Target, immunity protein 48 from Eubacteriales: MEVSEYFQAANYISDEIFRASKTDTSKMNEQEKQIMGAFCFGALNGYSLENRISTVQIQSAMIAILVQKLQYDPSVAAQFFDFLVKCAEKDYHPTMNVIIHRGVEGYYQLEDSNKLRENISYIHKMVKKYNK

Starting antibody Fv: VH: EVQLQESGPSLVKPSQTLSLTCSVTGDSVSSGFWSWIRKFPGNKLEYMGYINLSGSTFYHPSLKSRISITRDTSKNQYYLQLNSVTTEDTATYYCASSSLDVWGAGTTVTVSS VL: DIVLTQSPATLSVTPGDSVSLSCRASQSIIKNLHWYQQKSHESPRLLIKYASTLESGIPSRFSGSGSGTDFTLSINSVETEDFGMYFCQQEMEGPSTFGGGTKLEIK

Backbone model:
Amino acid sequence: MEVSEYFQAANYISDEIFRASKTDTSKMNEQEKQIMGAFCFGALNGYSLENRISTVQIQSAMIAILVQKLQYDPSVAAQFFDFLVKCAEKDYHPTMNVIIHRGVEGYYQLEDSNKLRENISYIHKMVKKYNK
Amino acid sequence: EVQLQESGPSLVKPSQTLSLTCSVTGDSVSSGFWSWIRKFPGNKLEYMGYINLSGSTFYHPSLKSRISITRDTSKNQYYLQLNSVTTEDTATYYCASSSLDVWGAGTTVTVSS
Amino acid sequence: DIVLTQSPATLSVTPGDSVSLSCRASQSIIKNLHWYQQKSHESPRLLIKYASTLESGIPSRFSGSGSGTDFTLSINSVETEDFGMYFCQQEMEGPSTFGGGTKLEIK
């Protein structure tokens, strides 16, 4: 897959996710940013299951999302990406793992904006009720 | 509103198993993430472990060989077992939501002959 | 395990003073650090989440700052009800760990 193709796909996926959340990214607190980052990471992993893109390609796309859409410094974005990888590969952080898996589902919901919106809304409610 | 209450023995002999119960009201134990924390004499806090939505557990590495956290959804309770206790396990034990915004009152357990 | 080092161990102040409590992490934890207060004979109380987000119901004289490895809890104009233990907690790596605590006491 060409570099421009997966960056275009990642940009489309993240734009649909942020549009469905209806939250102004400039007003998000750190918890909300980490939720949306984890959800987008899950969605990119969903995309990678169908398109056989590498972990390095996912990393590049994810860092671009974190920096450009969530206003992380690049070094912080790189560290947060490494954290997300741990959360996905092991039962390392149960809350983040649930968010990542919901993000995988979110990838398959991009053409059904009502389901995507409901999925994202569920995640914010769940985190608010049971986590910081 | 969620409420948590610890119950169990206040005195346990060395080499025995410490068993504590946390009763959860105001929420289902199967819907949350539930933790055990202890506070040693001298005010040191230790996060012992948790049980998640699916029943999977995570334990502090220093406790991994002797700790078990389980739940009973029909009783809306979750449990701590700590095997082979020593006097170093003397502490106040808390159950808490994993966000640590809701805590039980704590139960003091002394390990002594 | 990530080690959190709190300093000072004890801080003696007069009501009305402004104070800062330090928490230093052994490796970067981004902003995944939370602050708790524990008064005598009470359970811990969450004050600040994610380094700087004030928990609902906590007085605005409490604030948090920092990212990476160096974090600060600030209390502007200490009140008599603020005396007690303060703990930091990280949630970047399992197991979650706490700092050793800072005792805030009356001078």

Numbering is sequential along each chain. Every structure and binding effect described here is computed, and none is measured.

The site spans several target helices, neighbouring loops and the C-terminal tail. The light chain covers target Glu30, Gln31 and Gln34 and the helix face from Val76 to Lys86, and also holds the terminal Lys132. The heavy chain meets target Pro94, Thr95 and the tail from Lys129 onward. Each trial is built on and compared with the template, the best design so far.

Trial 1 puts glutamine in place of light-chain Glu93, and computed binding goes down. The glutamate forms a salt bridge with target Lys86, whereas the neutral glutamine only grazes target Tyr92. Some contacts with target Gln79 and Lys129 also disappear. Since the side chains are similar in size, the missing charge is the likely cause.

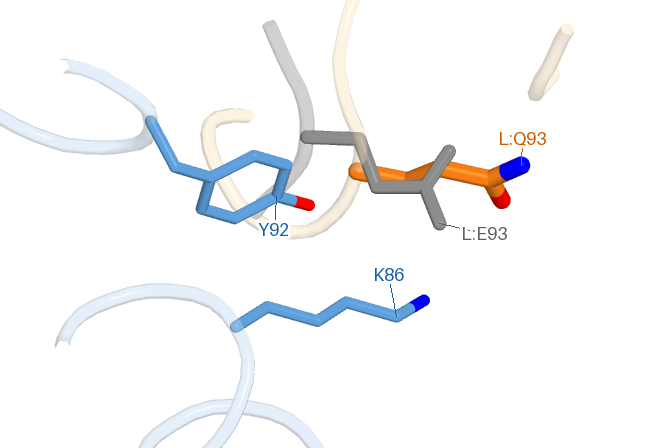
Glutamine (new, orange) in place of light-chain Glu93 (old, gray), with target Lys86 and Tyr92 (blue). Here and below, any dashes link polar atoms that lie close in one sampled model; the text follows the consensus of the predictions, so the two can differ.

Trial 2 combines tyrosine in place of heavy-chain Leu53, threonine in place of light-chain Ser28 and glycine in place of light-chain Asn32. The variant is predicted to bind far more weakly. In the template, Leu53 has no steady contact, while Ser28 and Asn32 hydrogen-bond to target Gln79 and Gln34, respectively. Glycine has no side chain to offer, but the variant cannot be placed reliably and the effects cannot be separated.

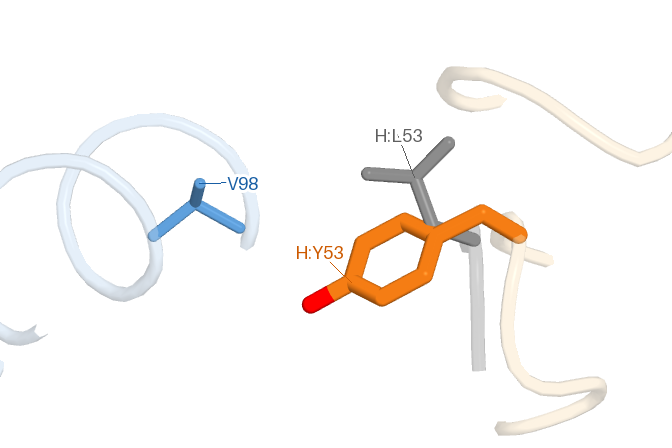
Tyrosine in place of heavy-chain Leu53, overlaid on the template's pose, with target Val98.

In trial 3, with asparagine in place of light-chain Ser28, computed binding drops sharply. The serine hydrogen-bonds to target Gln79 through both backbone and side chain. A bulkier amide may not fit that arrangement, though the new complex is too uncertain to show it.

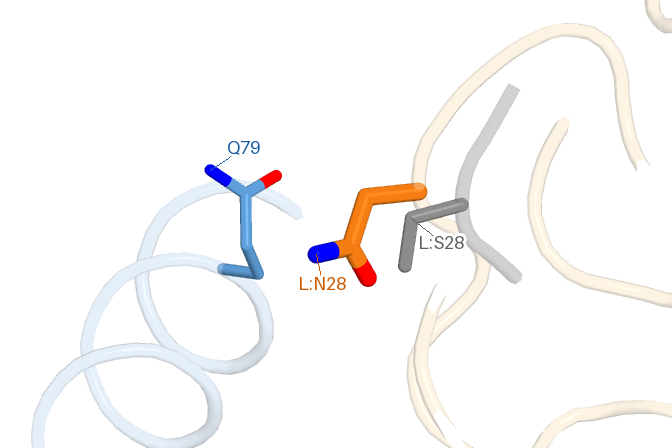
Asparagine in place of light-chain Ser28, with target Gln79.

Trial 4 has tyrosine in place of heavy-chain Asp27, isoleucine in place of heavy-chain Tyr50 and tryptophan in place of light-chain His34. Computed binding goes down steeply. In the template, Asp27 pairs with target Lys129, Tyr50 rests on target Pro94, and His34 lies against target Lys132. Lost charge, lost ring packing or added bulk could each contribute, and no dependable pose emerges to distinguish them.

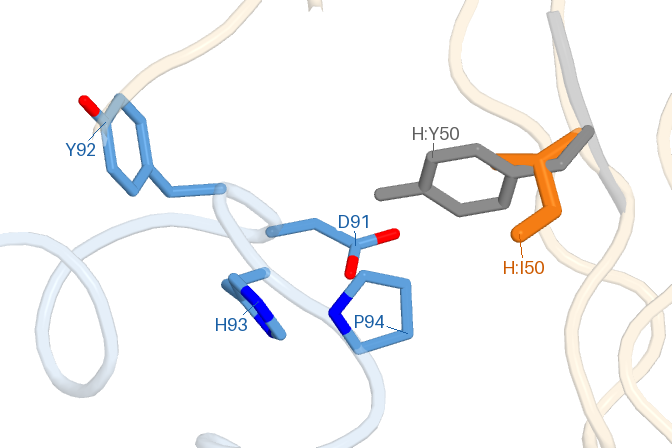
Isoleucine in place of heavy-chain Tyr50, overlaid on the template's pose, with target Asp91 through Pro94.

Trial 5, with arginine in place of heavy-chain Asn52 and glutamine in place of light-chain Ile30, is predicted to bind much more weakly. Asn52 only brushes target Pro94, but Ile30 nestles against target Val76, Gln79 and Phe80. A polar amide probably suits that largely hydrophobic patch poorly, although with the pose unresolved the arginine may be just as responsible.

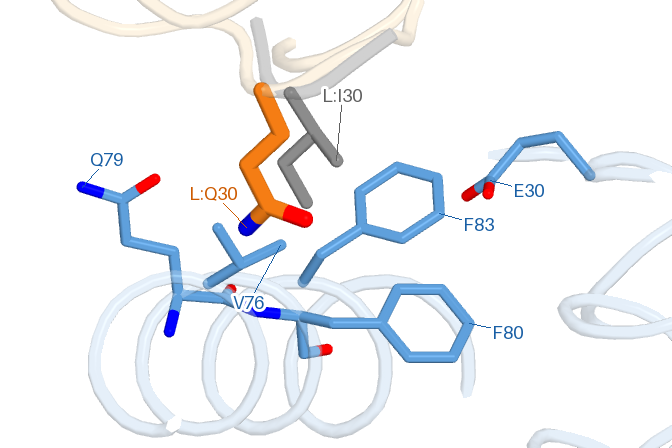
Glutamine in place of light-chain Ile30, with target Val76, Gln79 and Phe80.

Trial 6 sets tryptophan in place of heavy-chain Ser31 and leucine in place of heavy-chain Gly32. Computed binding goes down. The Ser31 backbone hydrogen-bonds to target Tyr130, which Gly32 lightly touches. Larger side chains might crowd or reshape this loop, but their positions are uncertain.

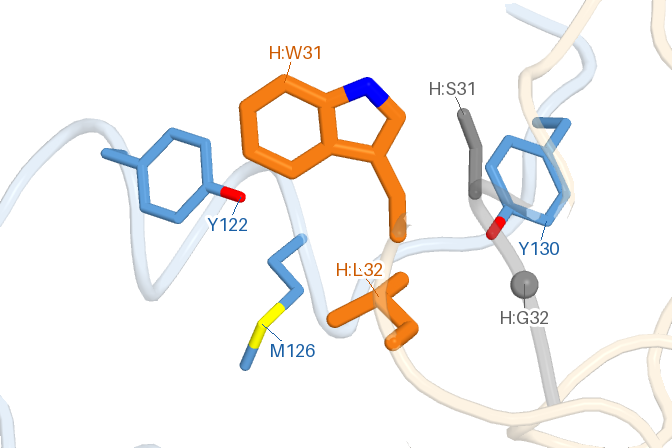
Tryptophan and leucine in place of heavy-chain Ser31 and Gly32, with target Tyr122, Met126 and Tyr130.

Trial 7 combines asparagine in place of heavy-chain Ser98, tyrosine in place of light-chain Met92 and aspartate in place of light-chain Glu93. The variant is predicted to bind more tightly and becomes the template. Where serine only skims the tail, Asn98 hydrogen-bonds to target Asn131. The new tyrosine keeps methionine's contacts with target Gln79, Phe83 and Tyr92 and adds a hydrogen bond to the Gln79 backbone. Asp93 preserves the salt bridge to target Lys86 and gains a hydrogen bond to target Tyr92.

Elsewhere, heavy-chain Phe33 and Trp34 settle against target Met126 and Tyr130, respectively, while heavy-chain Ser31 loses its backbone bond. Adding polar bonds while keeping charge and packing plausibly helps, but no single change can take the credit.

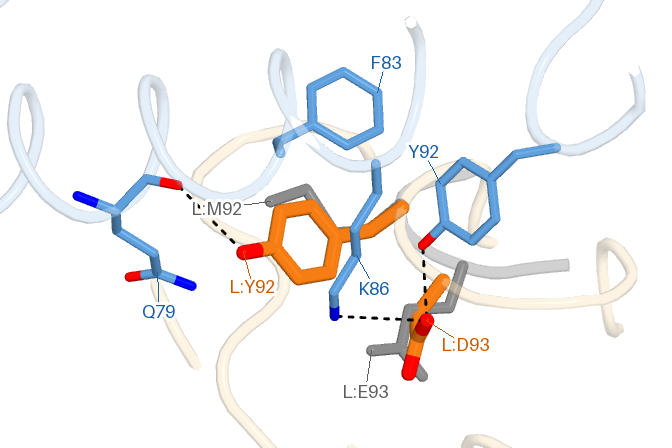
Tyrosine and aspartate in place of light-chain Met92 and Glu93, with target Gln79, Phe83, Lys86 and Tyr92.

With tyrosine in place of heavy-chain Leu53 and aspartate in place of light-chain Glu91, trial 8 sends computed binding far down. Leu53 scarcely reaches target Tyr122, while Glu91 lies along target Lys132 and forms a salt bridge with it. The shorter acid may fall short of the lysine, though there is no trustworthy pose to check.

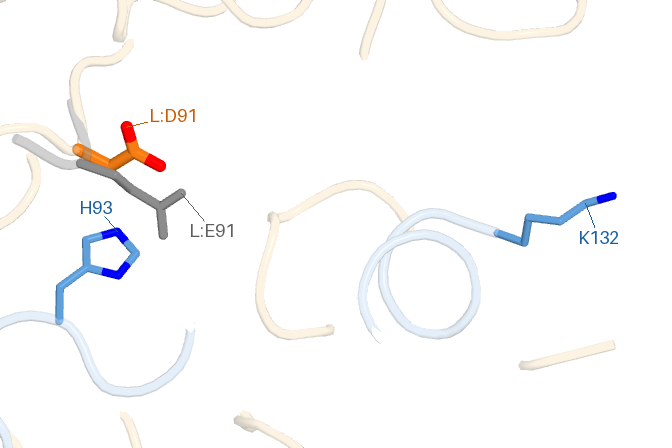
Aspartate in place of light-chain Glu91, with target His93 and Lys132.

Trial 9 tests tyrosine in place of heavy-chain Leu53 alone, and it is predicted to bind more weakly. The ring gains packing against target Val98 and Met126, but heavy-chain Trp34 loses target Tyr130, perhaps a poor trade. The milder decline suggests that the light-chain aspartate adds to the loss in trial 8.

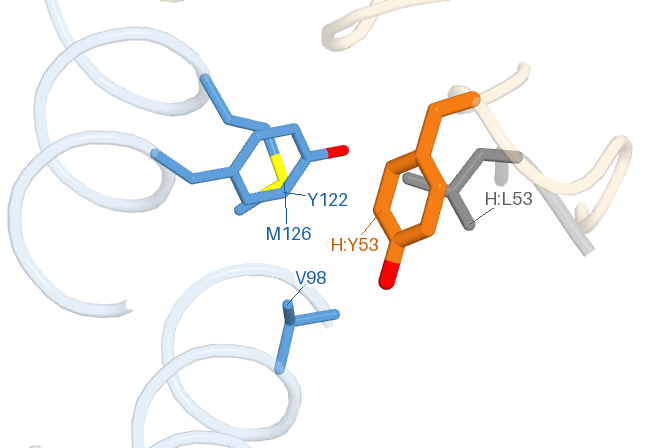
Tyrosine in place of heavy-chain Leu53, with target Val98, Tyr122 and Met126.

Trial 10 puts arginine in place of light-chain Tyr92, and computed binding falls a long way. The tyrosine lies against target Gln79 and Phe83 and bonds to the Gln79 backbone. Arginine replaces that aromatic surface with a positive charge near target Lys86, a plausible mismatch, although the variant's placement is unreliable.

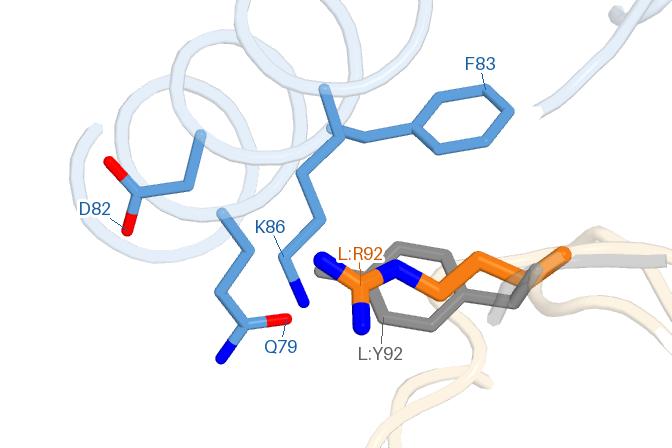
Arginine in place of light-chain Tyr92, with target Gln79, Asp82, Phe83 and Lys86.

Trial 11 pairs aspartate in place of heavy-chain Ser31 with glutamate in place of light-chain Thr53. It is predicted to bind far more weakly. Both original residues make only glancing contact. Asp31 gains a backbone hydrogen bond to target Tyr130, and Glu53 packs against target Asn29 and Glu30 and bonds to the backbone of Glu30 and Gln31. However, heavy-chain Phe33 and Trp34 lose target Met126 and Tyr130. Those losses, or an acid beside Glu30, may matter, but the contacts do not explain so large a drop.

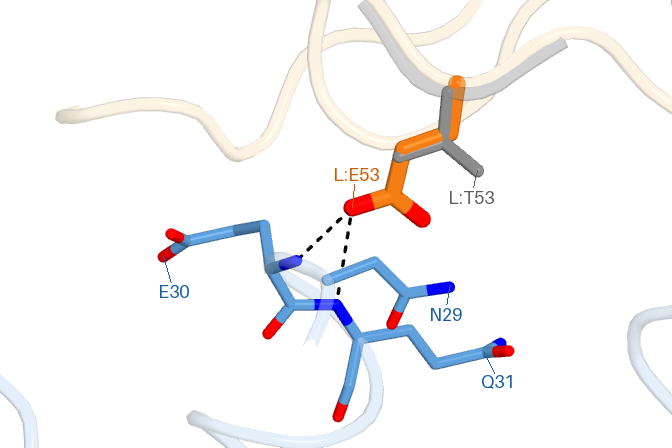
Glutamate in place of light-chain Thr53, with target Asn29, Glu30 and Gln31.

Trial 12 has tryptophan in place of heavy-chain Ser99 and serine in place of light-chain Lys49, a framework residue. Computed binding goes up, and both changes enter the template. Ser99 holds target Tyr130 through Lys132, partly by backbone bonds. Trp99 instead lies against target Gln31, Val127 and Lys129 and hydrogen-bonds to the Val127 backbone. Ser49 gives up lysine's hydrogen bond to target Gln31 and just brushes Lys129.

The pose shifts: heavy-chain Asp27 switches its salt bridge from target Lys129 to Lys128, and heavy-chain Tyr50 gains hydrogen bonds to target Thr95. The small serine may make room for the indole to bridge separate parts of the target, but neither change is tested alone.

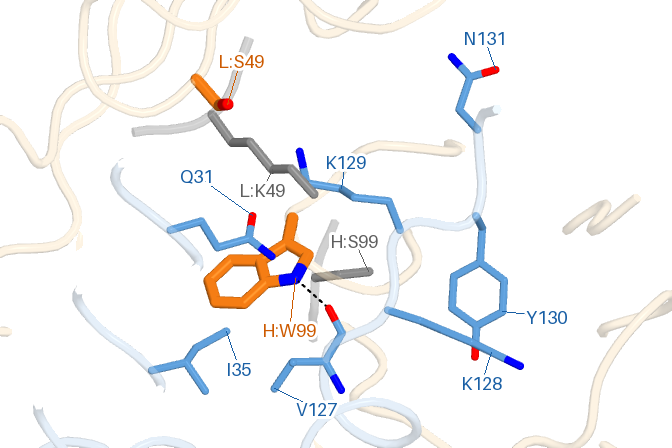
Tryptophan in place of heavy-chain Ser99 and serine in place of light-chain Lys49, with target Gln31, Ile35 and Val127 through Asn131.

Trial 13 brings methionine in place of heavy-chain Gly32, glutamate in place of heavy-chain Asp101 and tyrosine in place of light-chain Asn32. Computed binding goes down sharply. In the template, Gly32 grazes target Met126 and Tyr130, Asp101 bonds to the backbone of target Tyr130 and Asn131, and Asn32 bonds to target Gln34. Every replacement is larger, so crowding is possible, but no clear pose confirms it.

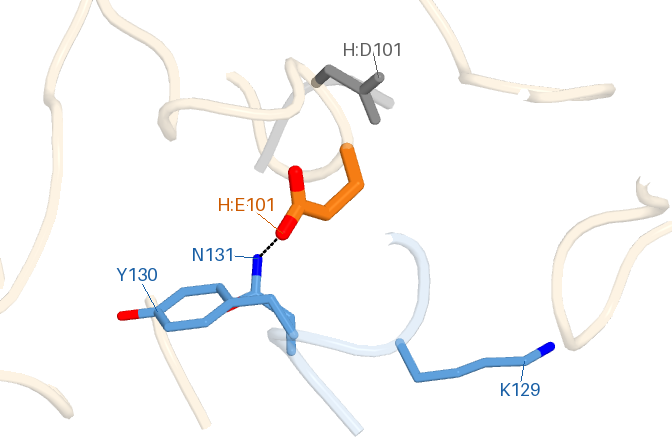
Glutamate in place of heavy-chain Asp101, with target Lys129, Tyr130 and Asn131.

Trial 14, with aspartate in place of heavy-chain Asn98, is predicted to bind more weakly. In the shifted pose, asparagine bonds to the backbone of target Met126 and Lys128 and rests on Tyr130. Aspartate bonds to target Thr95 instead, and heavy-chain Tyr50 loses its own bonds there. The amide probably matters because it can donate hydrogen bonds to backbone carbonyls, which a carboxylate cannot.

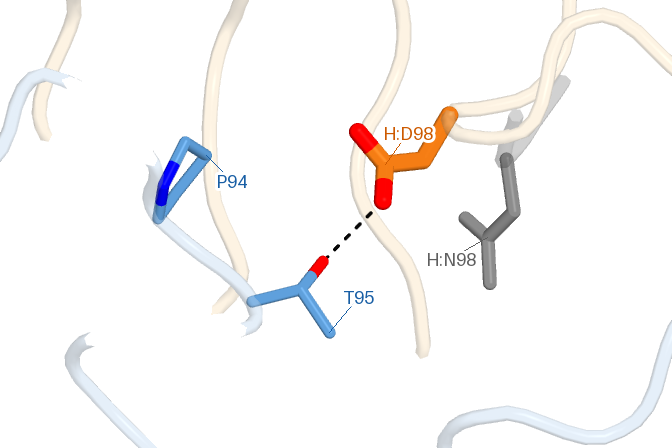
Aspartate in place of heavy-chain Asn98, with the template overlaid on the new pose beside target Pro94 and Thr95.

Trial 15 puts arginine in place of light-chain Tyr92 on the current template, and computed binding goes far down. Arginine keeps the packing against target Phe83 and the backbone bond to target Tyr92, but loses the bond to Gln79 and sits close to Lys86. The heavy chain gains contact at target Pro94 and loses some at Thr95 and Asn131. Repulsion from Lys86 would fit both this result and trial 10.

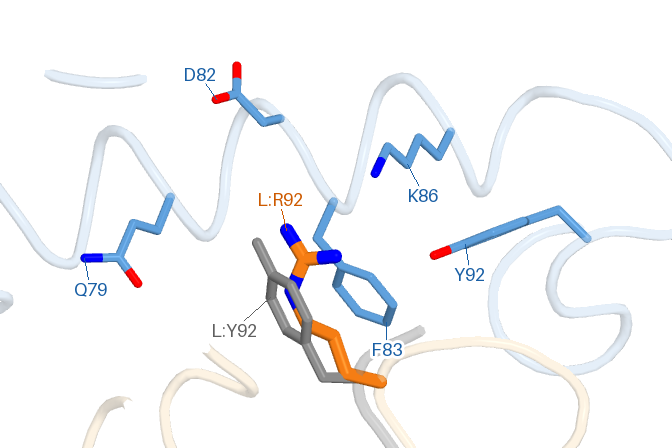
Arginine in place of light-chain Tyr92, with target Gln79, Phe83, Lys86 and Tyr92.

Trial 16 combines tyrosine in place of heavy-chain Phe33, phenylalanine in place of heavy-chain Ser97 and serine in place of light-chain Tyr50. The variant is predicted to bind much more weakly. In the template, Phe33 meets target Thr95, Ser97 meets target Tyr130, and Tyr50 covers target Glu30, Gln31 and Gln34. Crowding the tail or removing that broad ring could be costly, but the complex is too poorly defined to say.

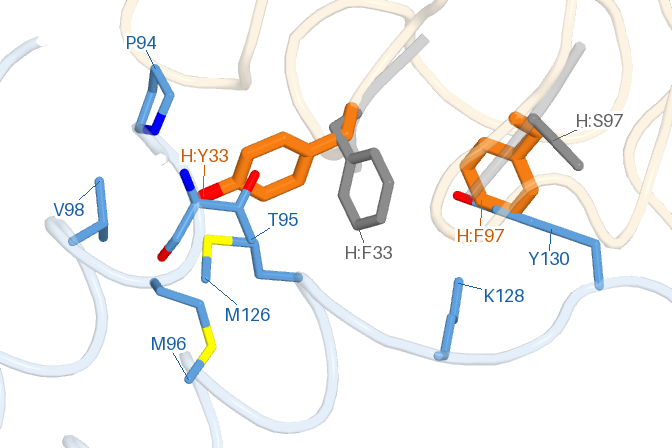
Tyrosine and phenylalanine in place of heavy-chain Phe33 and Ser97, overlaid on the template's pose, with target Thr95, Met126 and Tyr130.

In trial 17, with phenylalanine in place of light-chain Lys31, computed binding goes up, and the change is kept. Lysine packs only against target Glu30, while the ring also reaches Tyr72 and Val76. Wider hydrophobic coverage apparently outweighs the loss of heavy-chain Tyr50's bond to the target Thr95 side chain.

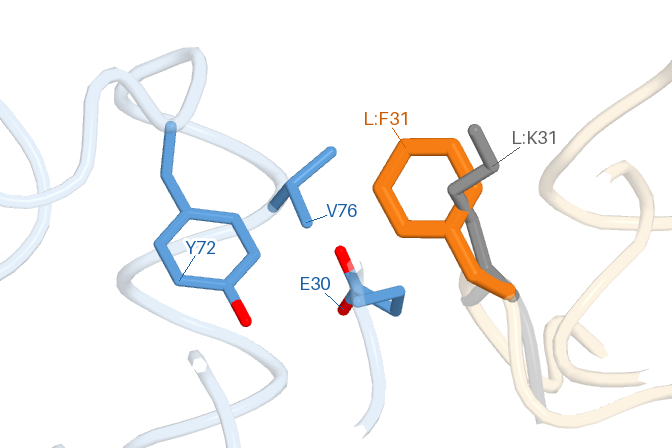
Phenylalanine in place of light-chain Lys31, with target Glu30, Tyr72 and Val76.

The best design overall is that of trial 17: VH: EVQLQESGPSLVKPSQTLSLTCSVTGDSVSSGFWSWIRKFPGNKLEYMGYINLSGSTFYHPSLKSRISITRDTSKNQYYLQLNSVTTEDTATYYCASNWLDVWGAGTTVTVSS VL: DIVLTQSPATLSVTPGDSVSLSCRASQSIIFNLHWYQQKSHESPRLLISYASTLESGIPSRFSGSGSGTDFTLSINSVETEDFGMYFCQQEYDGPSTFGGGTKLEIK

It carries heavy-chain Asn98 and Trp99 with light-chain Phe31, Ser49, Tyr92 and Asp93. It is predicted to bind far more tightly than the start, with a confidently modelled interface.

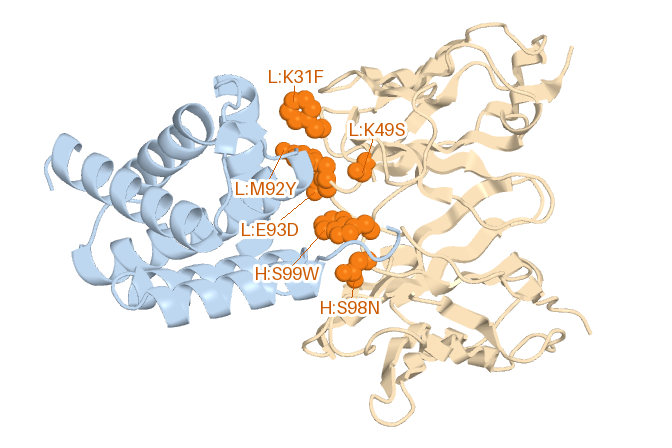
The final complex, with the target pale blue, the binder pale orange and side chains that differ from the start as orange spheres.

On the light chain, the predictions favor hydrophobic side chains at 30 and 31 against target Tyr72, Val76 and Phe80, a hydrogen-bonding aromatic at 92 against Gln79 and Phe83, and an acid at 93 facing Lys86. Small polar residues at 28 and 32 serve target Gln79 and Gln34, and a ring at 50 covers Glu30 and Gln31.

On the heavy chain, they favor a close fit to the target's tail: an amide at 98, tryptophan at 99 (together with serine at light-chain 49) and aspartate at 101, all bonding to target backbone. An acid at 27 pairs with target Lys128, and aromatics at 33, 34 and 50 cover Thr95, Tyr130 and Pro94.

The predictions argue against positive charge at light-chain 92, a neutral amide at light-chain 93, asparagine at light-chain 28, an acid at heavy-chain 98 and tyrosine at heavy-chain 53. Bulk at heavy-chain 32 also looks unfavorable, though it appears only in combinations. New contacts alone do not ensure tighter computed binding, particularly when packing around target Tyr130 is lost.